# Matching a nanobody to a mixed acidic and hydrophobic surface

Carboxylates, exposed backbone and aliphatic side chains lie side by side at this site on the YwqK family antitoxin of Corallococcus aberystwythensis. A binder must cover the nonpolar groups without leaving the polar ones stripped of water and unpaired. The structures and binding effects described here are model predictions, not experimental findings.

Target sequence: MASKSEDVASMDELEPDELLQMCCEGVPFTGVAVEFHLNGARRSEIEYVQGVQSGGSRDYSLEGVLVYEARYLNGGLHGLVREWFPNGCVKSEAQYEFGIEVNYREWNTSGELVESRAISPESQLFPILKDRRRAHEQA

Starting nanobody: QVQLQESGGGLVQAGGSLRLSCAASGSIVPINKAGWYRQAPGKQREFVAISTVRHPKDAGSVKGRFTISRDNAKNTVYLQMNSLEPEDTAVYYCNVKIDGEVYWGQGTQVTVSA

The two are predicted to dock like this:
């Protein structure tokens, strides 16, 4: 069944409950929470479902330039995470699954790759990642 | 088993500063979300600050005087408390969400004298 239109709220209207769910007047919030810079320009947009981050998360500079974007599933990073330099060039890019970093790349302002890493099968997080992948596929 | 160790509380004169720490041990999974709450005598526990967004949020009652931050490498959450007022006197609790579960610290006393 398709969900209804998302509500938009100022982050100032939300407070966490003791389970760290973001709530509007005590009710877990579903919709987009926004923040503004002092000059009134949009600073951030964060999507919530029942008080938990799920969907997109975006930050903007004072000049309205997208400087950060991420995807969430059930409160954890899940999907592409990007940062940009003020000039619009990509600064970093990472892939997350179930809150675990799978890979990461970083560039300098000249566009040269300066950092690259990926999760190793020998990482203590790798068995957890495999378990979460398996659990998600079977759900 | 996850364990939280809070520290940094104490007695301070009005106008002073304190930094609270909350270190999580017993998990290799990083902290997903973290918050600070406080409870003054005879009052309900209230939200102080949360670090679940890229721009930390504090409660209106502290009006930008408190800043939550964290060091993911140390699995530690901090609360920097500036311009302290006697009304800030309370037991301060951290909580963290790790791997879907929420954990609470034991609390640390902060006392602000006039």
């Amino acid at each position: 069944m398709a969900s209804k239109s998302e509500d938009v709220a100022s982050m100032d209207e939300l407070e966490p409950d003791e389970l760290l769910q973001m709530c509007c007047e005590g009710v877990p919030f579903t919709g987009v929470a926004v923040e503004f810079h002092l000059n009134g320009a949009r600073r951030s947009e964060i999507e919530y479902v029942q008080g938990v981050q799920s969907g997109g998360s975006r930050d903007y500079s004072l000049e309205g330039v997208l400087v950060y974007e991420a995807r969430y599933l059930n409160g954890g990073l899940h999907g592409l995470v990007r940062e940009w330099f003020p000039n619009g060039c990509v600064k970093s890019e990472a892939q997350y699954e179930f809150g675990i970093e799978v890979n990461y790349r970083e560039w300098n302002t000249s566009g040269e790759l300066v950092e690259s890493r990926a999760i190793s099968p020998e990482s203590q997080l790798f068995p957890i990642l495999k378990d979460r992948r398996r659990a998600h596929e079977q759900a | 088993q996850v364990q939280l160790q809070e520290s940094g509380g104490g007695l301070v004169q009005a106008g002073g500063s304190l930094r609270l720490s909350c270190a999580a041990s017993g998990s290799i999974v990083p902290i997903n979300k973290a918050g600070w709450y406080r409870q003054a005598p005879g009052k309900q526990r209230e939200f102080v600050a949360i670090s679940t967004v890229r721009h930390p949020k504090d409660a209106g009652s502290v009006k930008g005087r408190f800043t939550i931050s964290r060091d993911n490498a140390k699995n530690t959450v901090y609360l920097q408390m500036n311009s302290l007022e006697p009304e800030d006197t309370a037991v301060y609790y951290c909580n963290v969400k790790i791997d879907g579960e929420v954990y609470w610290g034991q609390g640390t006393q902060v006392t602000v004298s006039a």

Numbering runs sequentially along each chain and follows no antibody scheme. Every swap is in the nanobody, and each candidate is made from, and compared with, the best design so far, the incumbent.

## The CDR1 and CDR2 flanks

The binder is first changed by V29F+G35N, with no net effect predicted for binding. In CDR1, Val29 only grazes the target, whereas Phe29 rests against its Ile100, Leu125 and Ile128, and Asn35 packs on target Leu20, which Gly35 hardly reaches. Losses elsewhere, including binder Asn32's hydrogen bond to the target's Gly75 backbone, may offset these gains. Neither swap is kept.

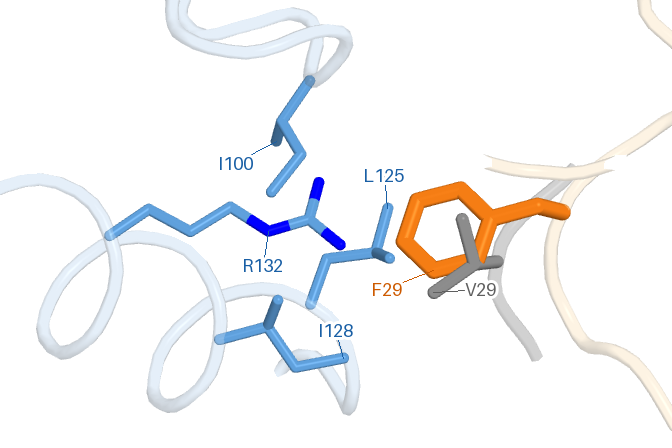
V29F beside target Ile100, Leu125, Ile128 and Arg132, with the old side chain gray, the new one orange and target residues blue. The close-ups each come from a single predicted structure, whose polar contacts are dashed; some don't hold up in repeat predictions, and the text doesn't count them.

Here K57I lowers predicted binding. Lys57 in CDR2 hydrogen-bonds to the backbone of target Met11 and Leu14 and lies against Met22, while isoleucine only packs on Met11. A branched hydrocarbon side chain cannot donate to backbone carbonyls, which probably explains the loss.

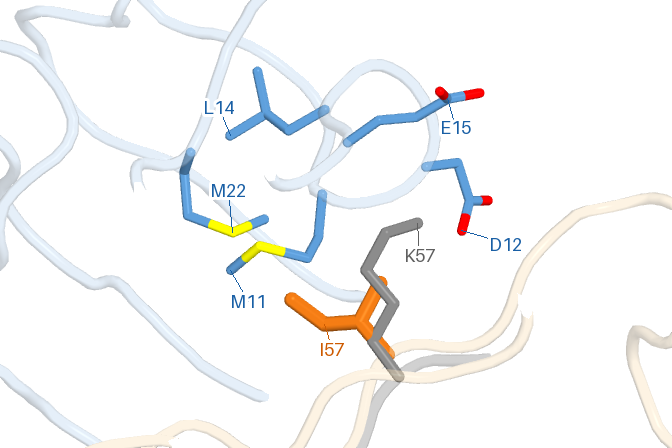
K57I with target Met11, Leu14 and Met22.

If T52D goes ahead, the incumbent is predicted to be outperformed. Both threonine and aspartate at this CDR2 position merely brush target Gln53, but binder His55 now packs on target Ile46, and binder Ile28 on Leu125. The benefit may be indirect, through the way the loop sits. This candidate becomes the incumbent.

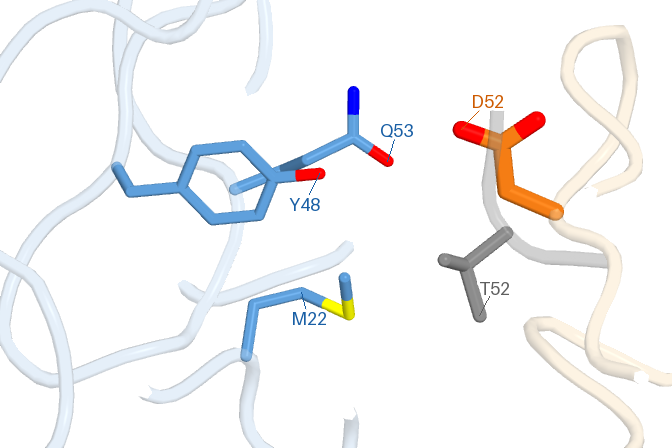
T52D with target Met22, Tyr48 and Gln53.

## CDR2 and the surface around Leu20

The V53P variant underperforms the incumbent in predicted binding. Neither residue holds a steady contact with the target here, and the gains elsewhere do not explain a decline. Proline removes a backbone NH and restricts torsion angles, so it may distort CDR2.

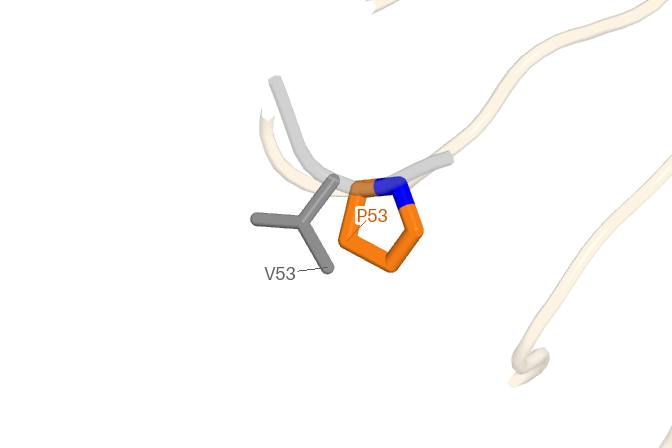
V53P, with no target residue close enough to be drawn.

Given D52L+V102L, the variant is expected to fall short of the incumbent in binding. Leu102 in CDR3 extends valine's packing on target Leu19 to Leu20, while Leu52 trades a glancing contact with target Gln53 for one with Tyr48. Losing the aspartate is a plausible cause, but this candidate cannot separate the swaps.

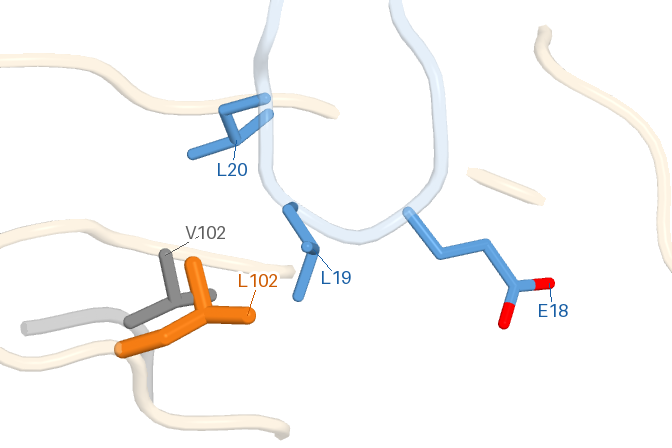
V102L with target Glu18, Leu19 and Leu20.

When I28Y+K57Y is introduced, the modelled complex is weaker. Ile28 in CDR1 packs on target Gln124, Leu125 and Ile128; tyrosine hydrogen-bonds to Gln124 and packs there alone. Tyr57 still touches target Met11 but lacks lysine's bond to the Leu14 backbone. That echoes K57I, although either swap could contribute.

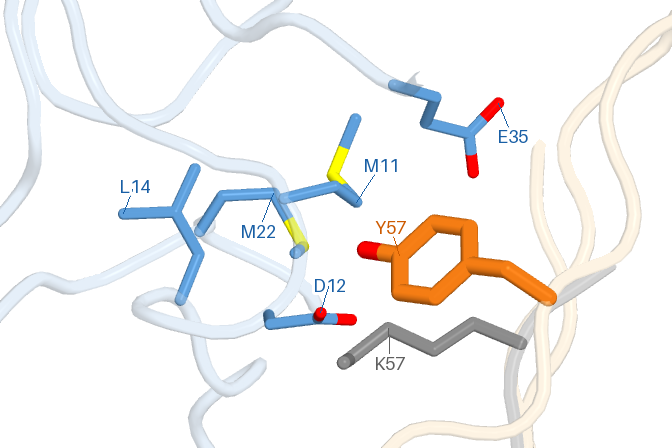
K57Y with target Met11, Leu14 and Met22.

The swap K33S has no net effect on predicted binding. Lys33 in CDR1 lies against target Leu20, which the shorter serine scarcely reaches. New hydrogen bonds, from binder Asp52 to target Gln53 and from binder Lys97 to the target's Leu19 backbone, may compensate. The incumbent keeps its lysine.

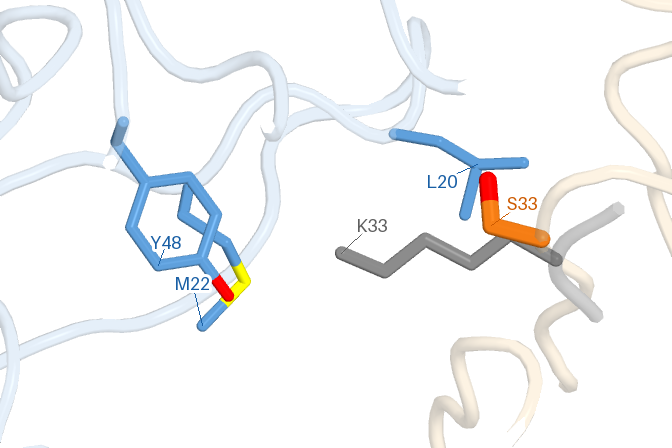
K33S with target Leu20, Met22 and Tyr48.

Here D52F reduces computed binding. Where aspartate skims target Gln53, the ring packs on Leu20 and Met22, but binder His55 leaves target Ile46, Ile50 shifts from Leu20 to Met22, and Ile28 leaves Leu125. The added bulk seems to disturb the surrounding fit more than it helps.

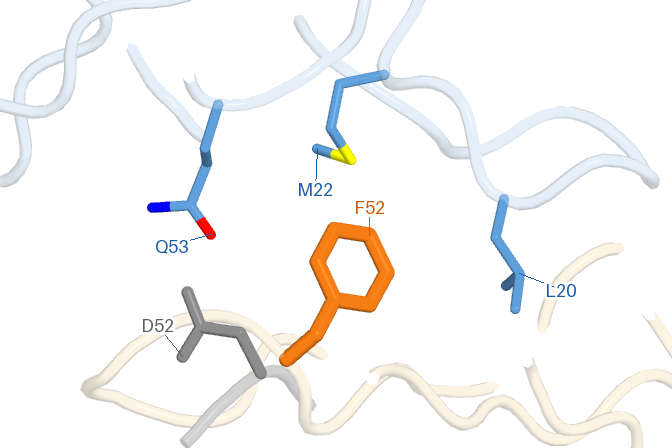
D52F with target Leu20, Met22 and Gln53.

## Along CDR1

With A34V, the incumbent is predicted to be matched as a binder. Alanine and valine alike sit at the fringe of target Leu20, and no other contact changes. The extra methyl groups apparently find nothing on the target to cover, so Ala34 stays.

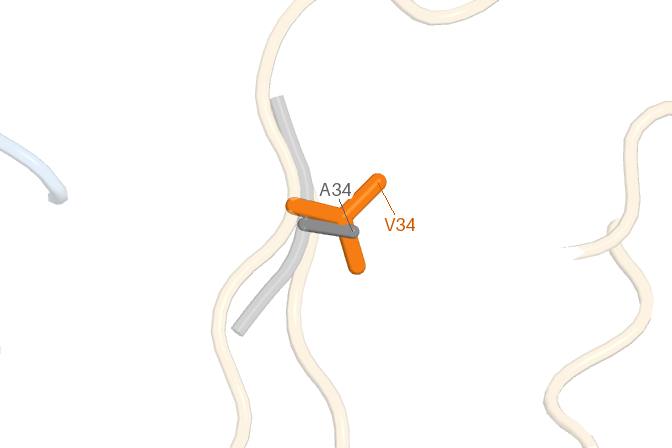
A34V, with no target residue near enough to be drawn.

The N32D variant outperforms the incumbent in predicted binding. Asn32 hydrogen-bonds to the backbone of target Gly75, whereas aspartate only skirts Gly75 and Gly76, so the local contacts do not explain the gain. Elsewhere, binder Asp52 now hydrogen-bonds to and packs on target Gln53, and binder Ile50 moves from Leu20 to Met22, suggesting a better seating of CDR2. N32D is carried forward.

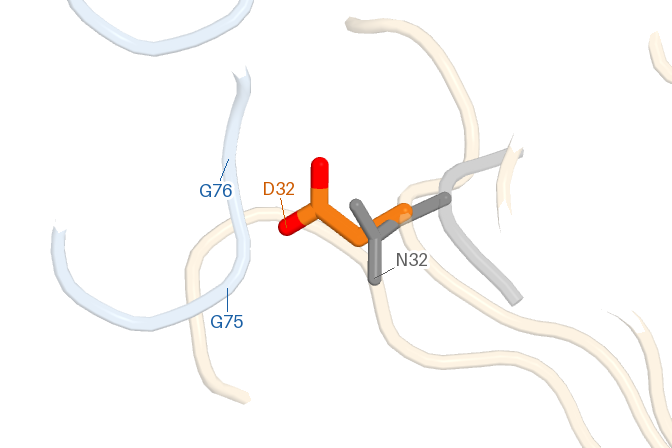
N32D with target Gly75 and Gly76.

Given V29L, the variant is expected to equal the incumbent in binding. Leucine keeps valine's contact with target Ile128 and reaches Ile100, while binder Val53 loses its packing on target Tyr72 and Leu77. The changes may cancel, and the incumbent stands.

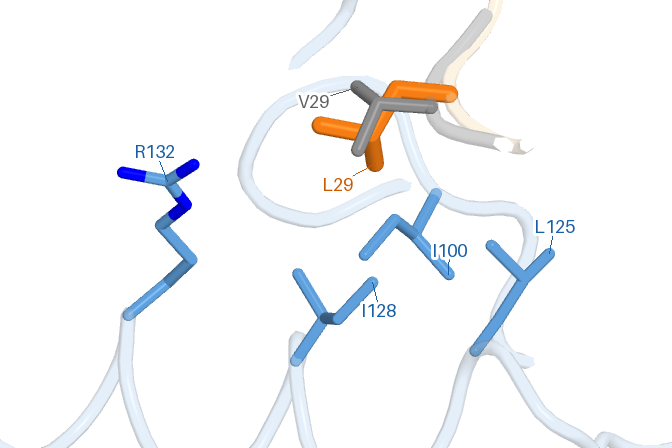
V29L with target Ile100, Leu125, Ile128 and Arg132.

## Polar contacts of CDR3 and CDR2

When D99P is introduced, the predicted complex is weaker. Asp99 in CDR3 forms a salt bridge with target Arg132, while proline makes only passing contact with Arg132 and Gly76. The missing ion pair is the likeliest cause, though proline may also reshape the loop.

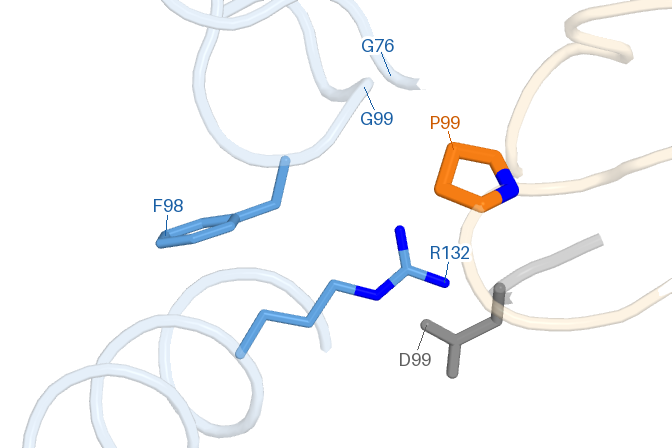
D99P with target Gly76, Gly99 and Arg132.

The binder is next changed by D52N, and a large impairment of binding is predicted. Asp52 hydrogen-bonds to and packs on target Gln53; asparagine has no lasting target contact, and binder Ile50 slips from Met22 back to Leu20. Since the two side chains are nearly the same size, the carboxylate's charge or acceptor pattern appears to be what matters. This also fits the poorer showing of threonine, phenylalanine and the leucine-bearing candidate.

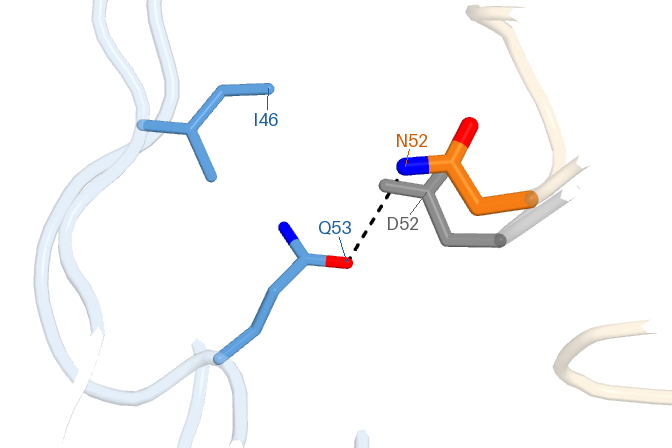
D52N with target Ile46 and Gln53.

Here N95H lowers modelled binding. Histidine in CDR3 preserves asparagine's packing on target Leu20 and adds a hydrogen bond to the Glu18 backbone, but framework Arg45 loses its salt bridge to that same glutamate. The new bond seems a poor exchange for the ion pair.

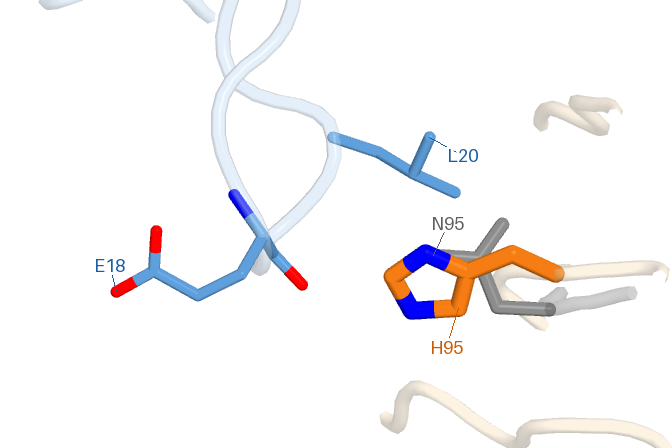
N95H with target Glu18 and Leu20.

If V96D goes ahead, the incumbent is expected to remain the better binder. Either residue makes only marginal contact with target Leu20, yet binder Asp52 loses its hydrogen bond to Gln53, and binder Val29 its packing on Ile128. Valine at this CDR3 position may support the nanobody's own structure in a way that a charged group cannot.

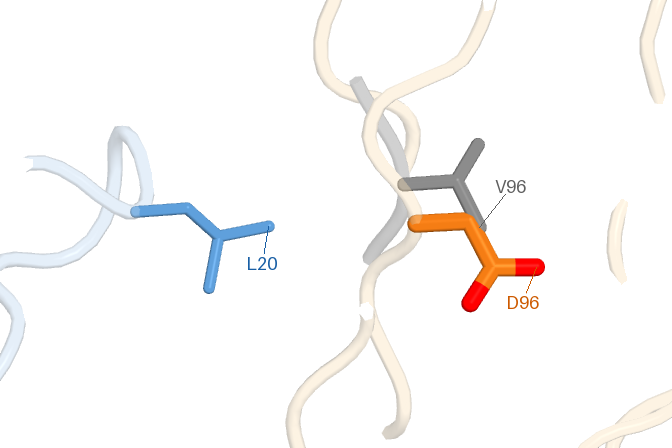
V96D with target Leu20.

## Around Ile100 and Ile128

The V29L+K97R variant outperforms the incumbent in predicted binding and replaces it. Leu29 again adds target Ile100 to the Ile128 contact, and binder Asp32 settles against target Gly75. Arg97 in CDR3, like the lysine before it, only grazes target Leu20 and Val52. Because V29L alone is neutral, the gain seems to require arginine, by itself or with leucine, though its contacts do not show why.

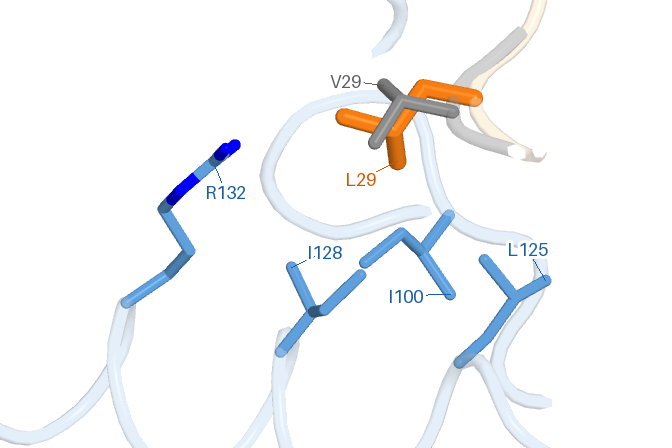
V29L, here paired with K97R, beside target Ile100, Leu125, Ile128 and Arg132.

Given L29D, the variant is expected to bind about as well as the incumbent. Aspartate gives up leucine's packing on target Ile100, keeps Ile128 and forms a salt bridge with Arg132, while binder Val53 regains target Tyr72 and Leu77. The position evidently accommodates either chemistry, and Leu29 is retained.

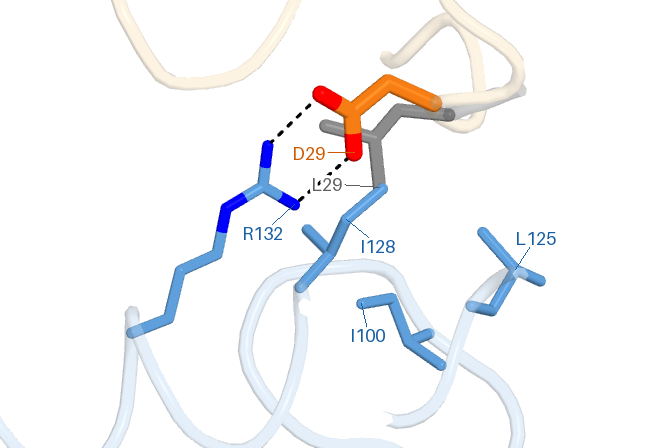
L29D with target Ile100, Leu125, Ile128 and Arg132.

## What the surface asks of a binder

The best design overall carries V29L+N32D+T52D+K97R. It is predicted to bind far better than the starting nanobody, and its interface is modelled with confidence.

Final nanobody: QVQLQESGGGLVQAGGSLRLSCAASGSILPIDKAGWYRQAPGKQREFVAISDVRHPKDAGSVKGRFTISRDNAKNTVYLQMNSLEPEDTAVYYCNVRIDGEVYWGQGTQVTVSA

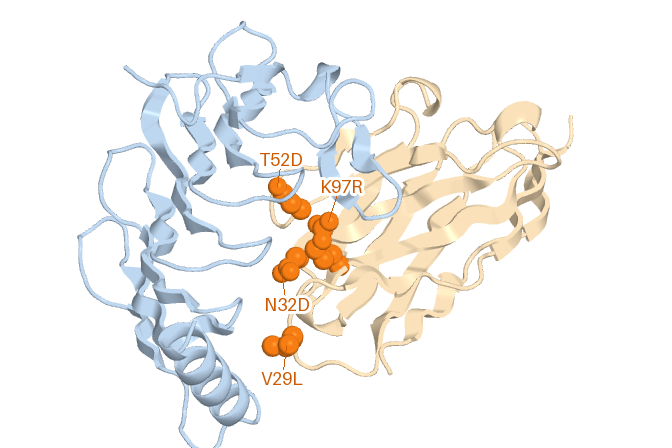
The whole final complex, with the target pale blue, the binder pale orange and side chains that differ from the start as orange spheres.

The predictions favor precisely placed polar groups in the binder: Asp52 facing target Gln53, Lys57 donating to the backbone of Met11 and Leu14, and Asp99 paired with Arg132. They also favor Asp32 beside target Gly75 and Arg97 in the company of Leu29, for less evident reasons.

Other contacts persist without being varied directly. Binder Arg45 pairs with target Glu18, Arg54 pairs with Asp59 and Glu83, and His55 hydrogen-bonds to Asp59. Binder Tyr37, Phe47, Ile50 and Trp104 cover the target stretch from Glu15 to Met22. Among the varied positions, the favored design retains Ile28 against the target helix bearing Leu125 and Ile128, and Asn95 against Leu20.

Binder positions 29, 33 and 34 tolerate the alternatives tried, and extra nonpolar contact does not by itself improve predicted binding. The predictions argue against a neutral or bulky residue at 52, a hydrophobic replacement at 57, proline at 53 or 99, histidine at 95 and aspartate at 96.